The target was ATP synthase subunit delta from Eubacteriales.

Target sequence: MSLTAARYASALYQAGCTEDELRATAQLILENKPLMEALVSPAVRLEEKQAVLHRLPFASCPDRLMHFYELLAKKGRFALLADIVSEYHLLTLAAANQTVCVMRCAQMPDEAMVVDIAKAMCRRHGRAGVEMQVIVDPSLVGGFVLEIDGTTYNKSVSGQLHRLARRLQER

Starting nanobody, numbered sequentially along the chain: QVQLVESGGGLVQVGGSLRLSCVVSGSRFDFGSMGWYRQAPGKRREMVADISFAGSTNYAGSVKGRFTISRDNAKKTSYLQMNNVKPEDTGVYYCRLNFYPSYWGQGTQVTVSS

The two are predicted to dock like this:
Amino acid sequence: MSLTAARYASALYQAGCTEDELRATAQLILENKPLMEALVSPAVRLEEKQAVLHRLPFASCPDRLMHFYELLAKKGRFALLADIVSEYHLLTLAAANQTVCVMRCAQMPDEAMVVDIAKAMCRRHGRAGVEMQVIVDPSLVGGFVLEIDGTTYNKSVSGQLHRLARRLQER
Amino acid sequence: QVQLVESGGGLVQVGGSLRLSCVVSGSRFDFGSMGWYRQAPGKRREMVADISFAGSTNYAGSVKGRFTISRDNAKKTSYLQMNNVKPEDTGVYYCRLNFYPSYWGQGTQVTVSS
């Protein structure tokens, strides 16, 4: 996540943009690869980018959100859109004392393992809840890596590995 | 309150297709990562596919290339398109917000017949 993306997300959050509005409008843009390429391209004039944004079939796009997209085009920051949406999501979770935990695994883990890790991470980080994002990364030789609240856990630590290995074997 | 309701299950022949839907009610959780899980008889519940709120997808190896997860954020709905189904795809399919404490749907039965 870039620090610049976090600043844009914070500005939207303070401006009162809802996550639903951002998510729905950003999804339309992010799912359309040619559109995204045009919006990030320095070869496309700013006026053309703005015209395209105003023609998009948004179900709801309040003026403050449209102005935000126009600002991203003007500043050449549309490449950050996915990161901005992710940072905004973290802000909404943090308001409820919740966070995201990314779990990179060599193989798809079973449900019991994911739940046990989520419980442990909530306790360790003092969170009321955690959204688990599982990524299968075959380039990992074995084990898994957790990222939560800016901290990375390599699960080779003997004490934590012993407790996690026991819970994994219960299923 | 947050509720997840699956639909679209049923009987399908080997090689056929089904589309499962999951509608989320409750604004708090309709923006998070959504997953589809399945449980075959006598087996543990396993993850099938996952999609982040920004659209990034992840698939179990056993379904990669045959199943497609998508989401419609305006309808607060996740879809699992199941193509070229096999007998081992038989089971109860659950929608989940990938969140602890967990929120699960009731499940929808998929039965693949030869």

All structures and outcomes described here were predicted by a structural model and were not verified by measurement.

The first candidate carried Tyr100→Leu in the binder's CDR3, and with this mutation applied, predicted binding went down sharply. Tyr100 had rested against the target's helical residues Ala118, Lys119 and Cys122 while forming a backbone-to-backbone hydrogen bond with target Val130. The variant could not be placed reliably. Leucine retained the same backbone groups, so the likely cost was the loss of a broad ring lying along the helix. The starting design remained the current lead.

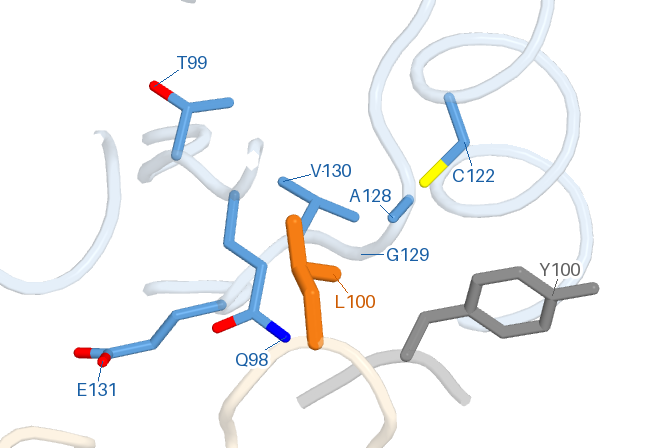
Tyr100→Leu is overlaid on the earlier pose near target Cys122 and Val130, with the old side chain gray, the new one orange and target residues blue. Dashes in these pictures mark polar contacts in a single prediction; the discussion ignores those that don't recur across predictions.

Predicted affinity following Phe31→Tyr in CDR1 and Tyr59→Asp in CDR2 turned out lower. Phe31 had lain against target Glu19, Arg23 and His89, whereas Tyr59 had only grazed target Met108. No dependable complex emerged, and the effect of the added hydroxyl could not be separated from that of the new negative charge.

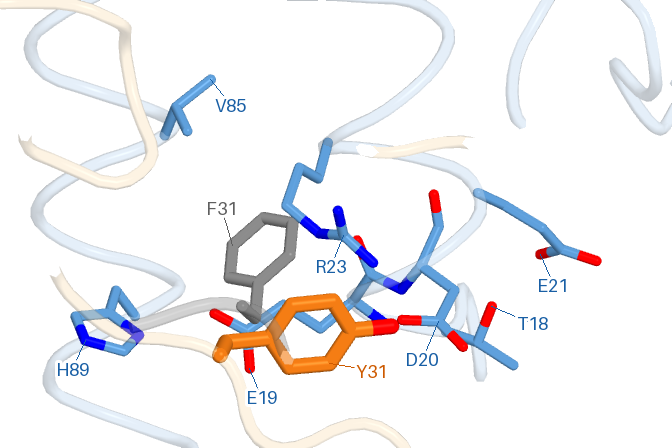
Phe31→Tyr is overlaid on the earlier pose beside target Glu19, Arg23 and His89.

With Asn98→Ile and Tyr100→Asp together in CDR3, interaction with the target was predicted to be disfavoured. The original residues had paired their backbones with target Met132 and Val130, respectively, along a strand. The variant's position was uncertain. A short, charged aspartate seemed a poor substitute for a ring against the target helix, although isoleucine may also have affected the result.

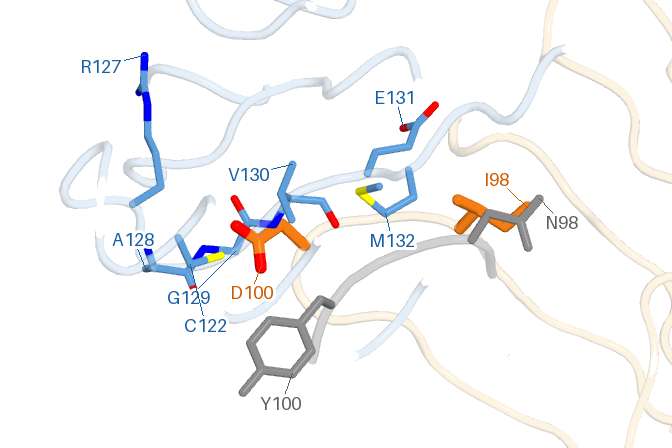
Asn98→Ile and Tyr100→Asp are overlaid on the earlier pose near target Cys122, Val130 and Met132.

According to the prediction, Tyr100→Phe made the binder worse at holding the target. Phenylalanine preserved the ring that had met target Ala118, Lys119 and Cys122, yet gave no reliable binding arrangement. The loss was milder than with leucine, suggesting that both ring and hydroxyl mattered, though no specific contact explained the hydroxyl's contribution.

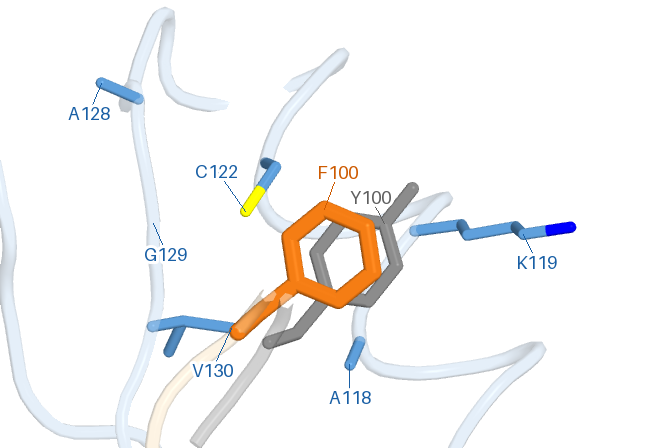
Tyr100→Phe is overlaid on the earlier pose against target Ala118, Lys119 and Cys122.

The predicted effect of Phe31→Lys on binding, judged against the current lead, was a reduction. The model did not settle on a placement. Lysine might have complemented target Glu19, but it also brought a positive charge toward target Arg23 and removed the flat surface that had touched that arginine and His89.

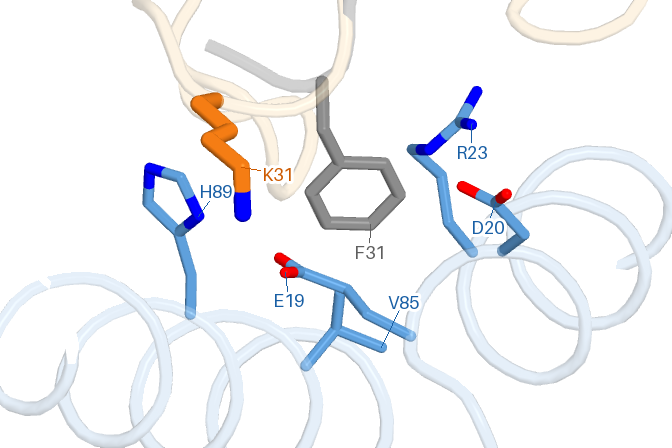
Phe31→Lys is shown among target Glu19, Asp20, Arg23 and His89.

When Phe53→Met in CDR2 and Tyr100→Met in CDR3 were applied, predicted binding fell steeply. Phe53 had nestled against target Arg23, Val85 and His89, and Tyr100 against the target helix bearing Cys122. The variant had no trustworthy fit. Flexible methionines probably reproduced the packing of rigid rings poorly, but the loss could not be assigned to either site.

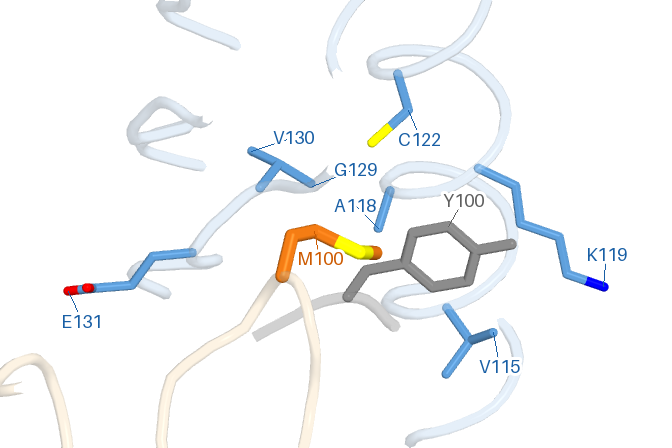
Tyr100→Met is overlaid on the earlier pose near target Ala118, Lys119 and Cys122.

Computed affinity following Gly32→Tyr in CDR1 and Asn58→Gln in CDR2 turned out lower. Gly32 had lightly brushed target His89 and Glu131, and Asn58 had hydrogen-bonded to the backbone of target Val134. The new contacts could not be established. Tyrosine may have crowded its loop, or glutamine's extra methylene may have carried the amide past its partner.

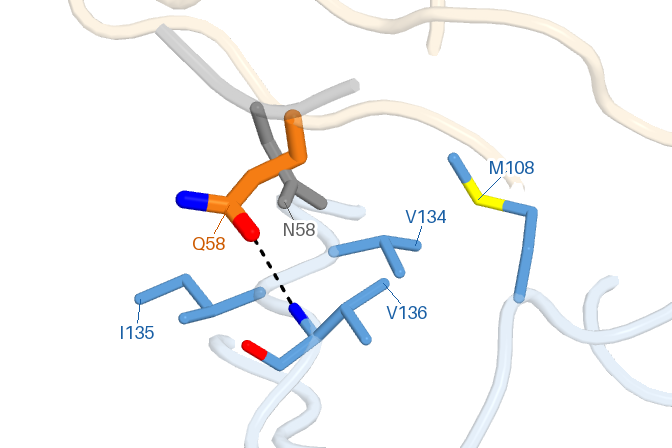
Asn58→Gln is shown beside target Met108, Val134 and Val136.

Under the Pro101→Gly variant, the modelled interaction was strongly disfavoured. This CDR3 proline had made only glancing contact with target Ala128 and Gly129, too little to explain the loss. Exchanging the most constrained residue for the most flexible plausibly loosened the neighbouring binder residues Phe99 and Tyr100, and no well-defined complex was found.

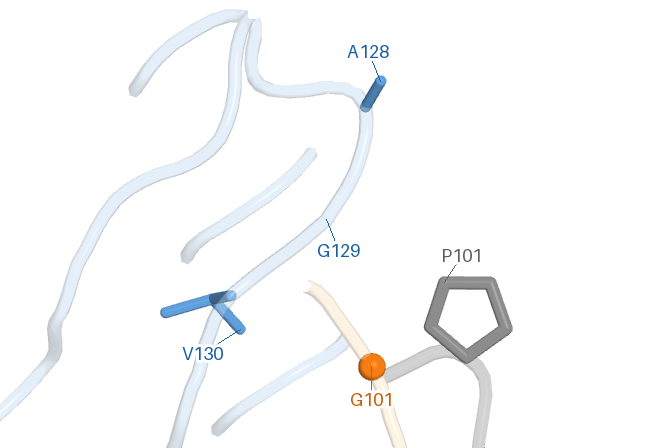
Pro101→Gly is overlaid on the earlier pose near target Ala128, Gly129 and Val130.

According to the prediction, Asp50→His and Asn58→Ser, both in CDR2, made the binder far better at holding the target. Asp50 had scarcely reached target Val134, whereas His50 hydrogen-bonded to the backbone of target Met132 and Val134 and lay against Gln133 and Val134. Ser58 kept the bond that asparagine had made to the Val134 backbone and added packing against target Val136. Nearby, binder Ser52 gained contact with target Gln133.

An exposed strand offers backbone groups to polar side chains of suitable reach. Histidine apparently supplied that reach along with a ring for packing, while the shorter serine may have allowed a closer approach. Neither mutation was tested alone, and both were carried forward in the current lead.

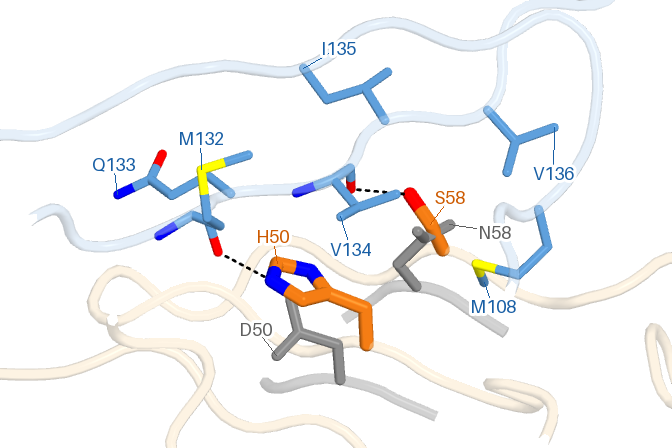
Asp50→His and Asn58→Ser are shown along the target strand from Met132 to Val136.

The predicted effect of Asn98→Thr, judged against this new lead, was an improvement. Asn98 had paired its backbone with target Met132 and rested against that residue. Threonine kept both contacts and added a hydrogen bond to the Met132 backbone, probably because its hydroxyl sat close to the already paired chains. Binder Arg96 also gained a salt bridge with target Glu111. Thr98 joined His50 and Ser58 in the current lead.

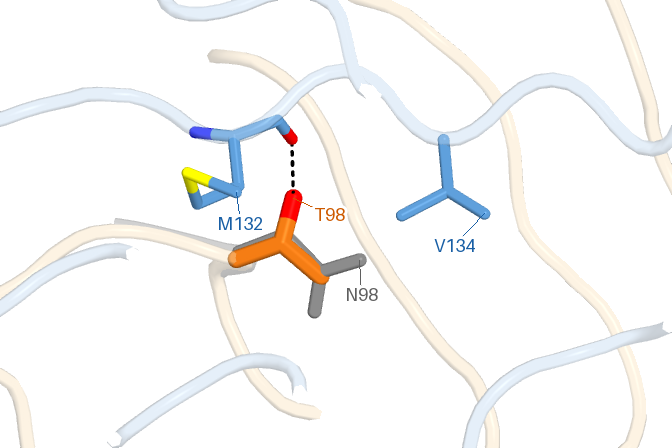
Asn98→Thr is shown beside target Met132 and Val134.

When Ser58→Gly was applied, predicted binding went down greatly. In the current lead, Ser58 hydrogen-bonded to the backbone of target Val134 and Val136 and pressed against the latter. Glycine offered no side chain for these contacts and may have loosened CDR2, which would fit the model's failure to place the variant securely.

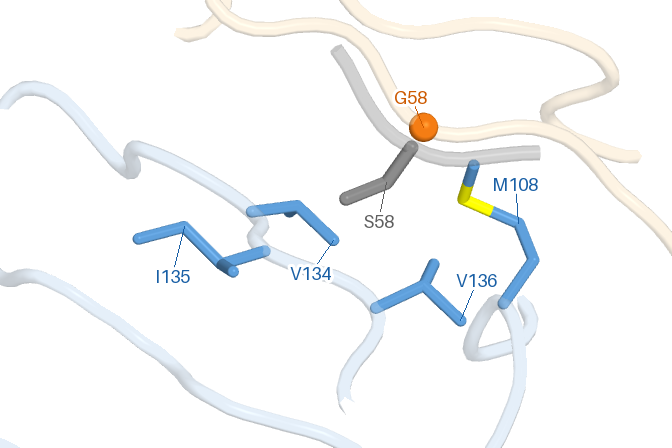
Ser58→Gly is shown near target Met108, Val134 and Val136.

Modelled affinity following Phe53→Tyr combined with Ser58→Gly turned out lower than that of the current lead. Phe53 had leaned on target Ser86 and His89, with its backbone bonded to target Arg23. Tyr53 hydrogen-bonded to target Glu19 and Arg23 and packed against Arg23, Val85 and His89. Gly58, however, lost serine's hydrogen bonds and merely skimmed target Met108 and Val136.

Elsewhere, binder Arg45 gained a salt bridge with target Glu111, while binder Asp30 met target Glu19 and approached the like-charged Asp20. The decline was smaller than with Ser58→Gly alone, so tyrosine may have partly compensated, but neither mutation was kept.

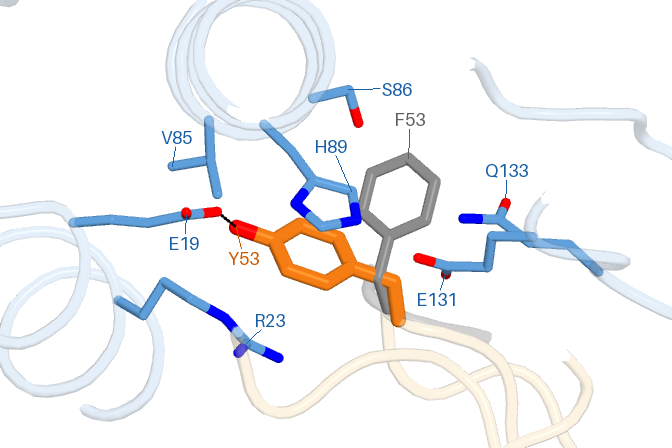
Phe53→Tyr is shown among target Glu19, Arg23, Val85 and His89.

Under the Tyr100→Lys variant, interaction with the target was predicted to be heavily disfavoured. Tyr100 had still covered target Ala118, Lys119 and Cys122, and its replacement left the binder's position unresolved. Loss of the ring was the likeliest cause, as with leucine, perhaps compounded by repulsion from target Lys119.

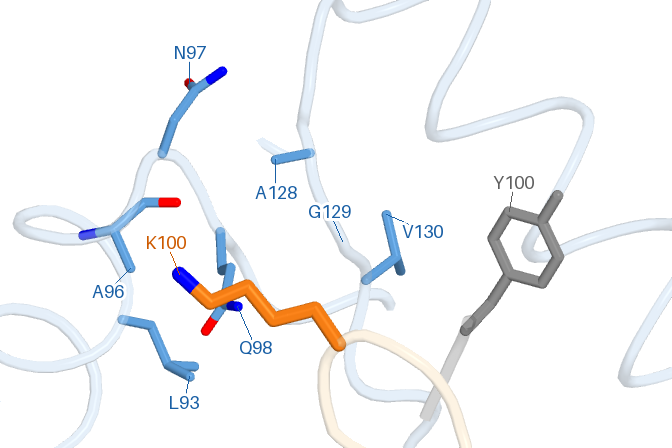
Tyr100→Lys is overlaid on the earlier pose near target Gln98, Ala128 and Val130.

According to the prediction, His50→Lys and Tyr59→Phe made the binder much worse at holding the target. His50 had packed against target Gln133 and Val134 and bonded to the Val134 backbone, while Tyr59 had made only faint contact with target Met108 and Val136. No credible arrangement was found. The histidine had more contacts to lose, but the paired mutations left the cause open.

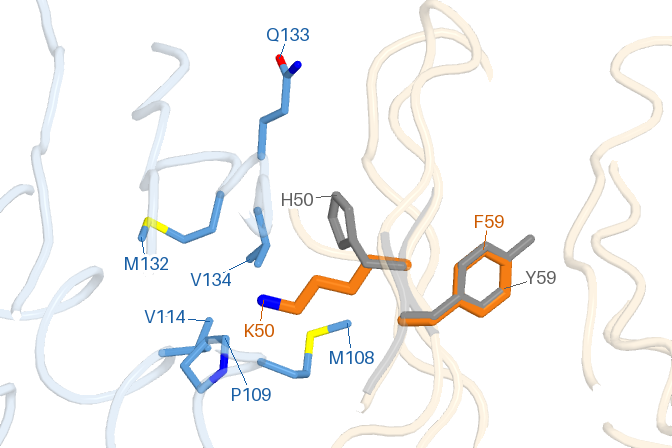
His50→Lys and Tyr59→Phe are overlaid on the earlier pose near target Met108, Gln133 and Val134.

The computed effect of Gly32→Glu on binding, relative to the current lead, was a large reduction. Gly32 had sat just within reach of target Arg23, His89 and Glu131, and the variant could not be positioned with confidence. Together with the earlier candidate containing Tyr32, this suggested a need for little bulk or for glycine's backbone freedom. Repulsion from target Glu131 may have added to the penalty.

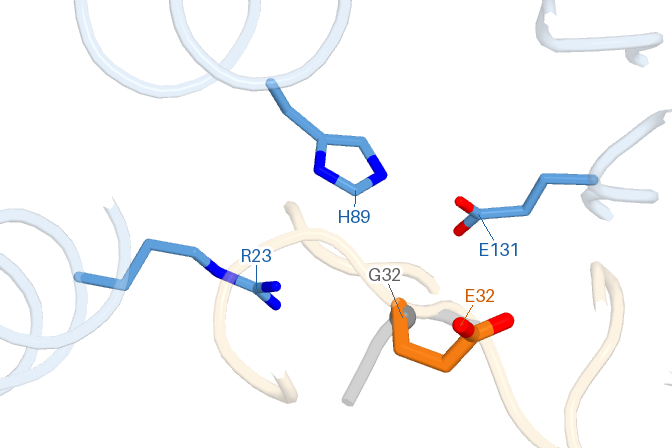
Gly32→Glu is overlaid on the earlier pose near target Arg23, His89 and Glu131.

When Phe53→Asn was applied, predicted binding dropped sharply. Asparagine still touched target His89 but lost the packing against target Ser86 and the backbone hydrogen bond to target Arg23. Binder Ser52 also lost contact with target Gln133, and binder Arg96 its salt bridge with target Glu111. The large ring therefore seemed to help seat the wider interface.

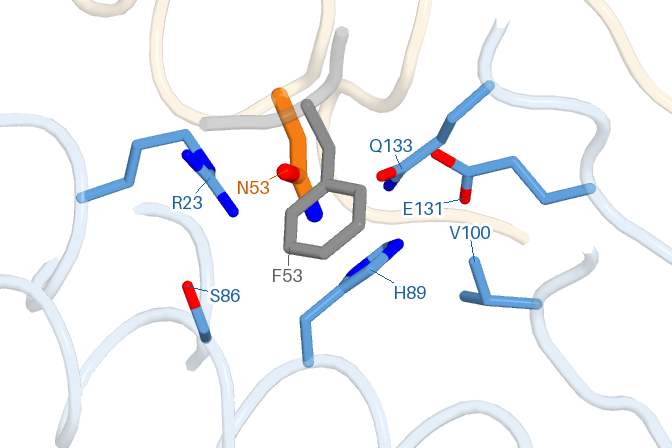
Phe53→Asn is shown beside target Arg23, Ser86 and His89.

The best design overall carried Asp50→His, Asn58→Ser and Asn98→Thr, and was predicted to bind far better than the starting nanobody.

Final sequence: QVQLVESGGGLVQVGGSLRLSCVVSGSRFDFGSMGWYRQAPGKRREMVAHISFAGSTSYAGSVKGRFTISRDNAKKTSYLQMNNVKPEDTGVYYCRLTFYPSYWGQGTQVTVSS

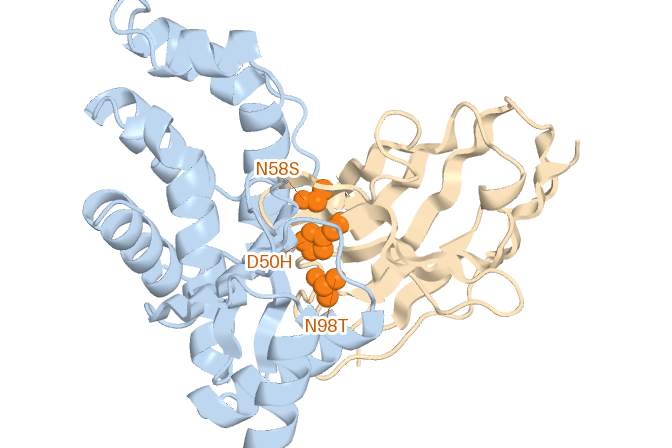
The final complex is shown with the target pale blue, the binder pale orange and the mutated side chains His50, Ser58 and Thr98 as orange spheres.

The predictions favoured a binder that followed the target strand from Val130 to Val136 and hydrogen-bonded to its backbone. This called for polar side chains of suitable reach: histidine at binder position 50 and small hydroxyl-bearing residues at 58 and 98. Binder Ser33 and Phe99 met the same strand around target Glu131, while binder Arg96 supplied a positive partner for target Glu111.

Against the target's helices, the predictions favoured aromatic rings, with binder Tyr100 on Ala118, Lys119 and Cys122, and binder Phe53 on Ser86 and His89. Tyrosine at position 53 remained a possibility that was never tested alone. They also favoured retaining binder Phe31, Gly32 and Pro101, the last two probably for loop shape. The changes to avoid were replacing the interface rings with flexible, small or charged side chains, removing the hydroxyl at position 58 or 100, adding bulk or negative charge at 32, and giving up the proline's rigidity at 101.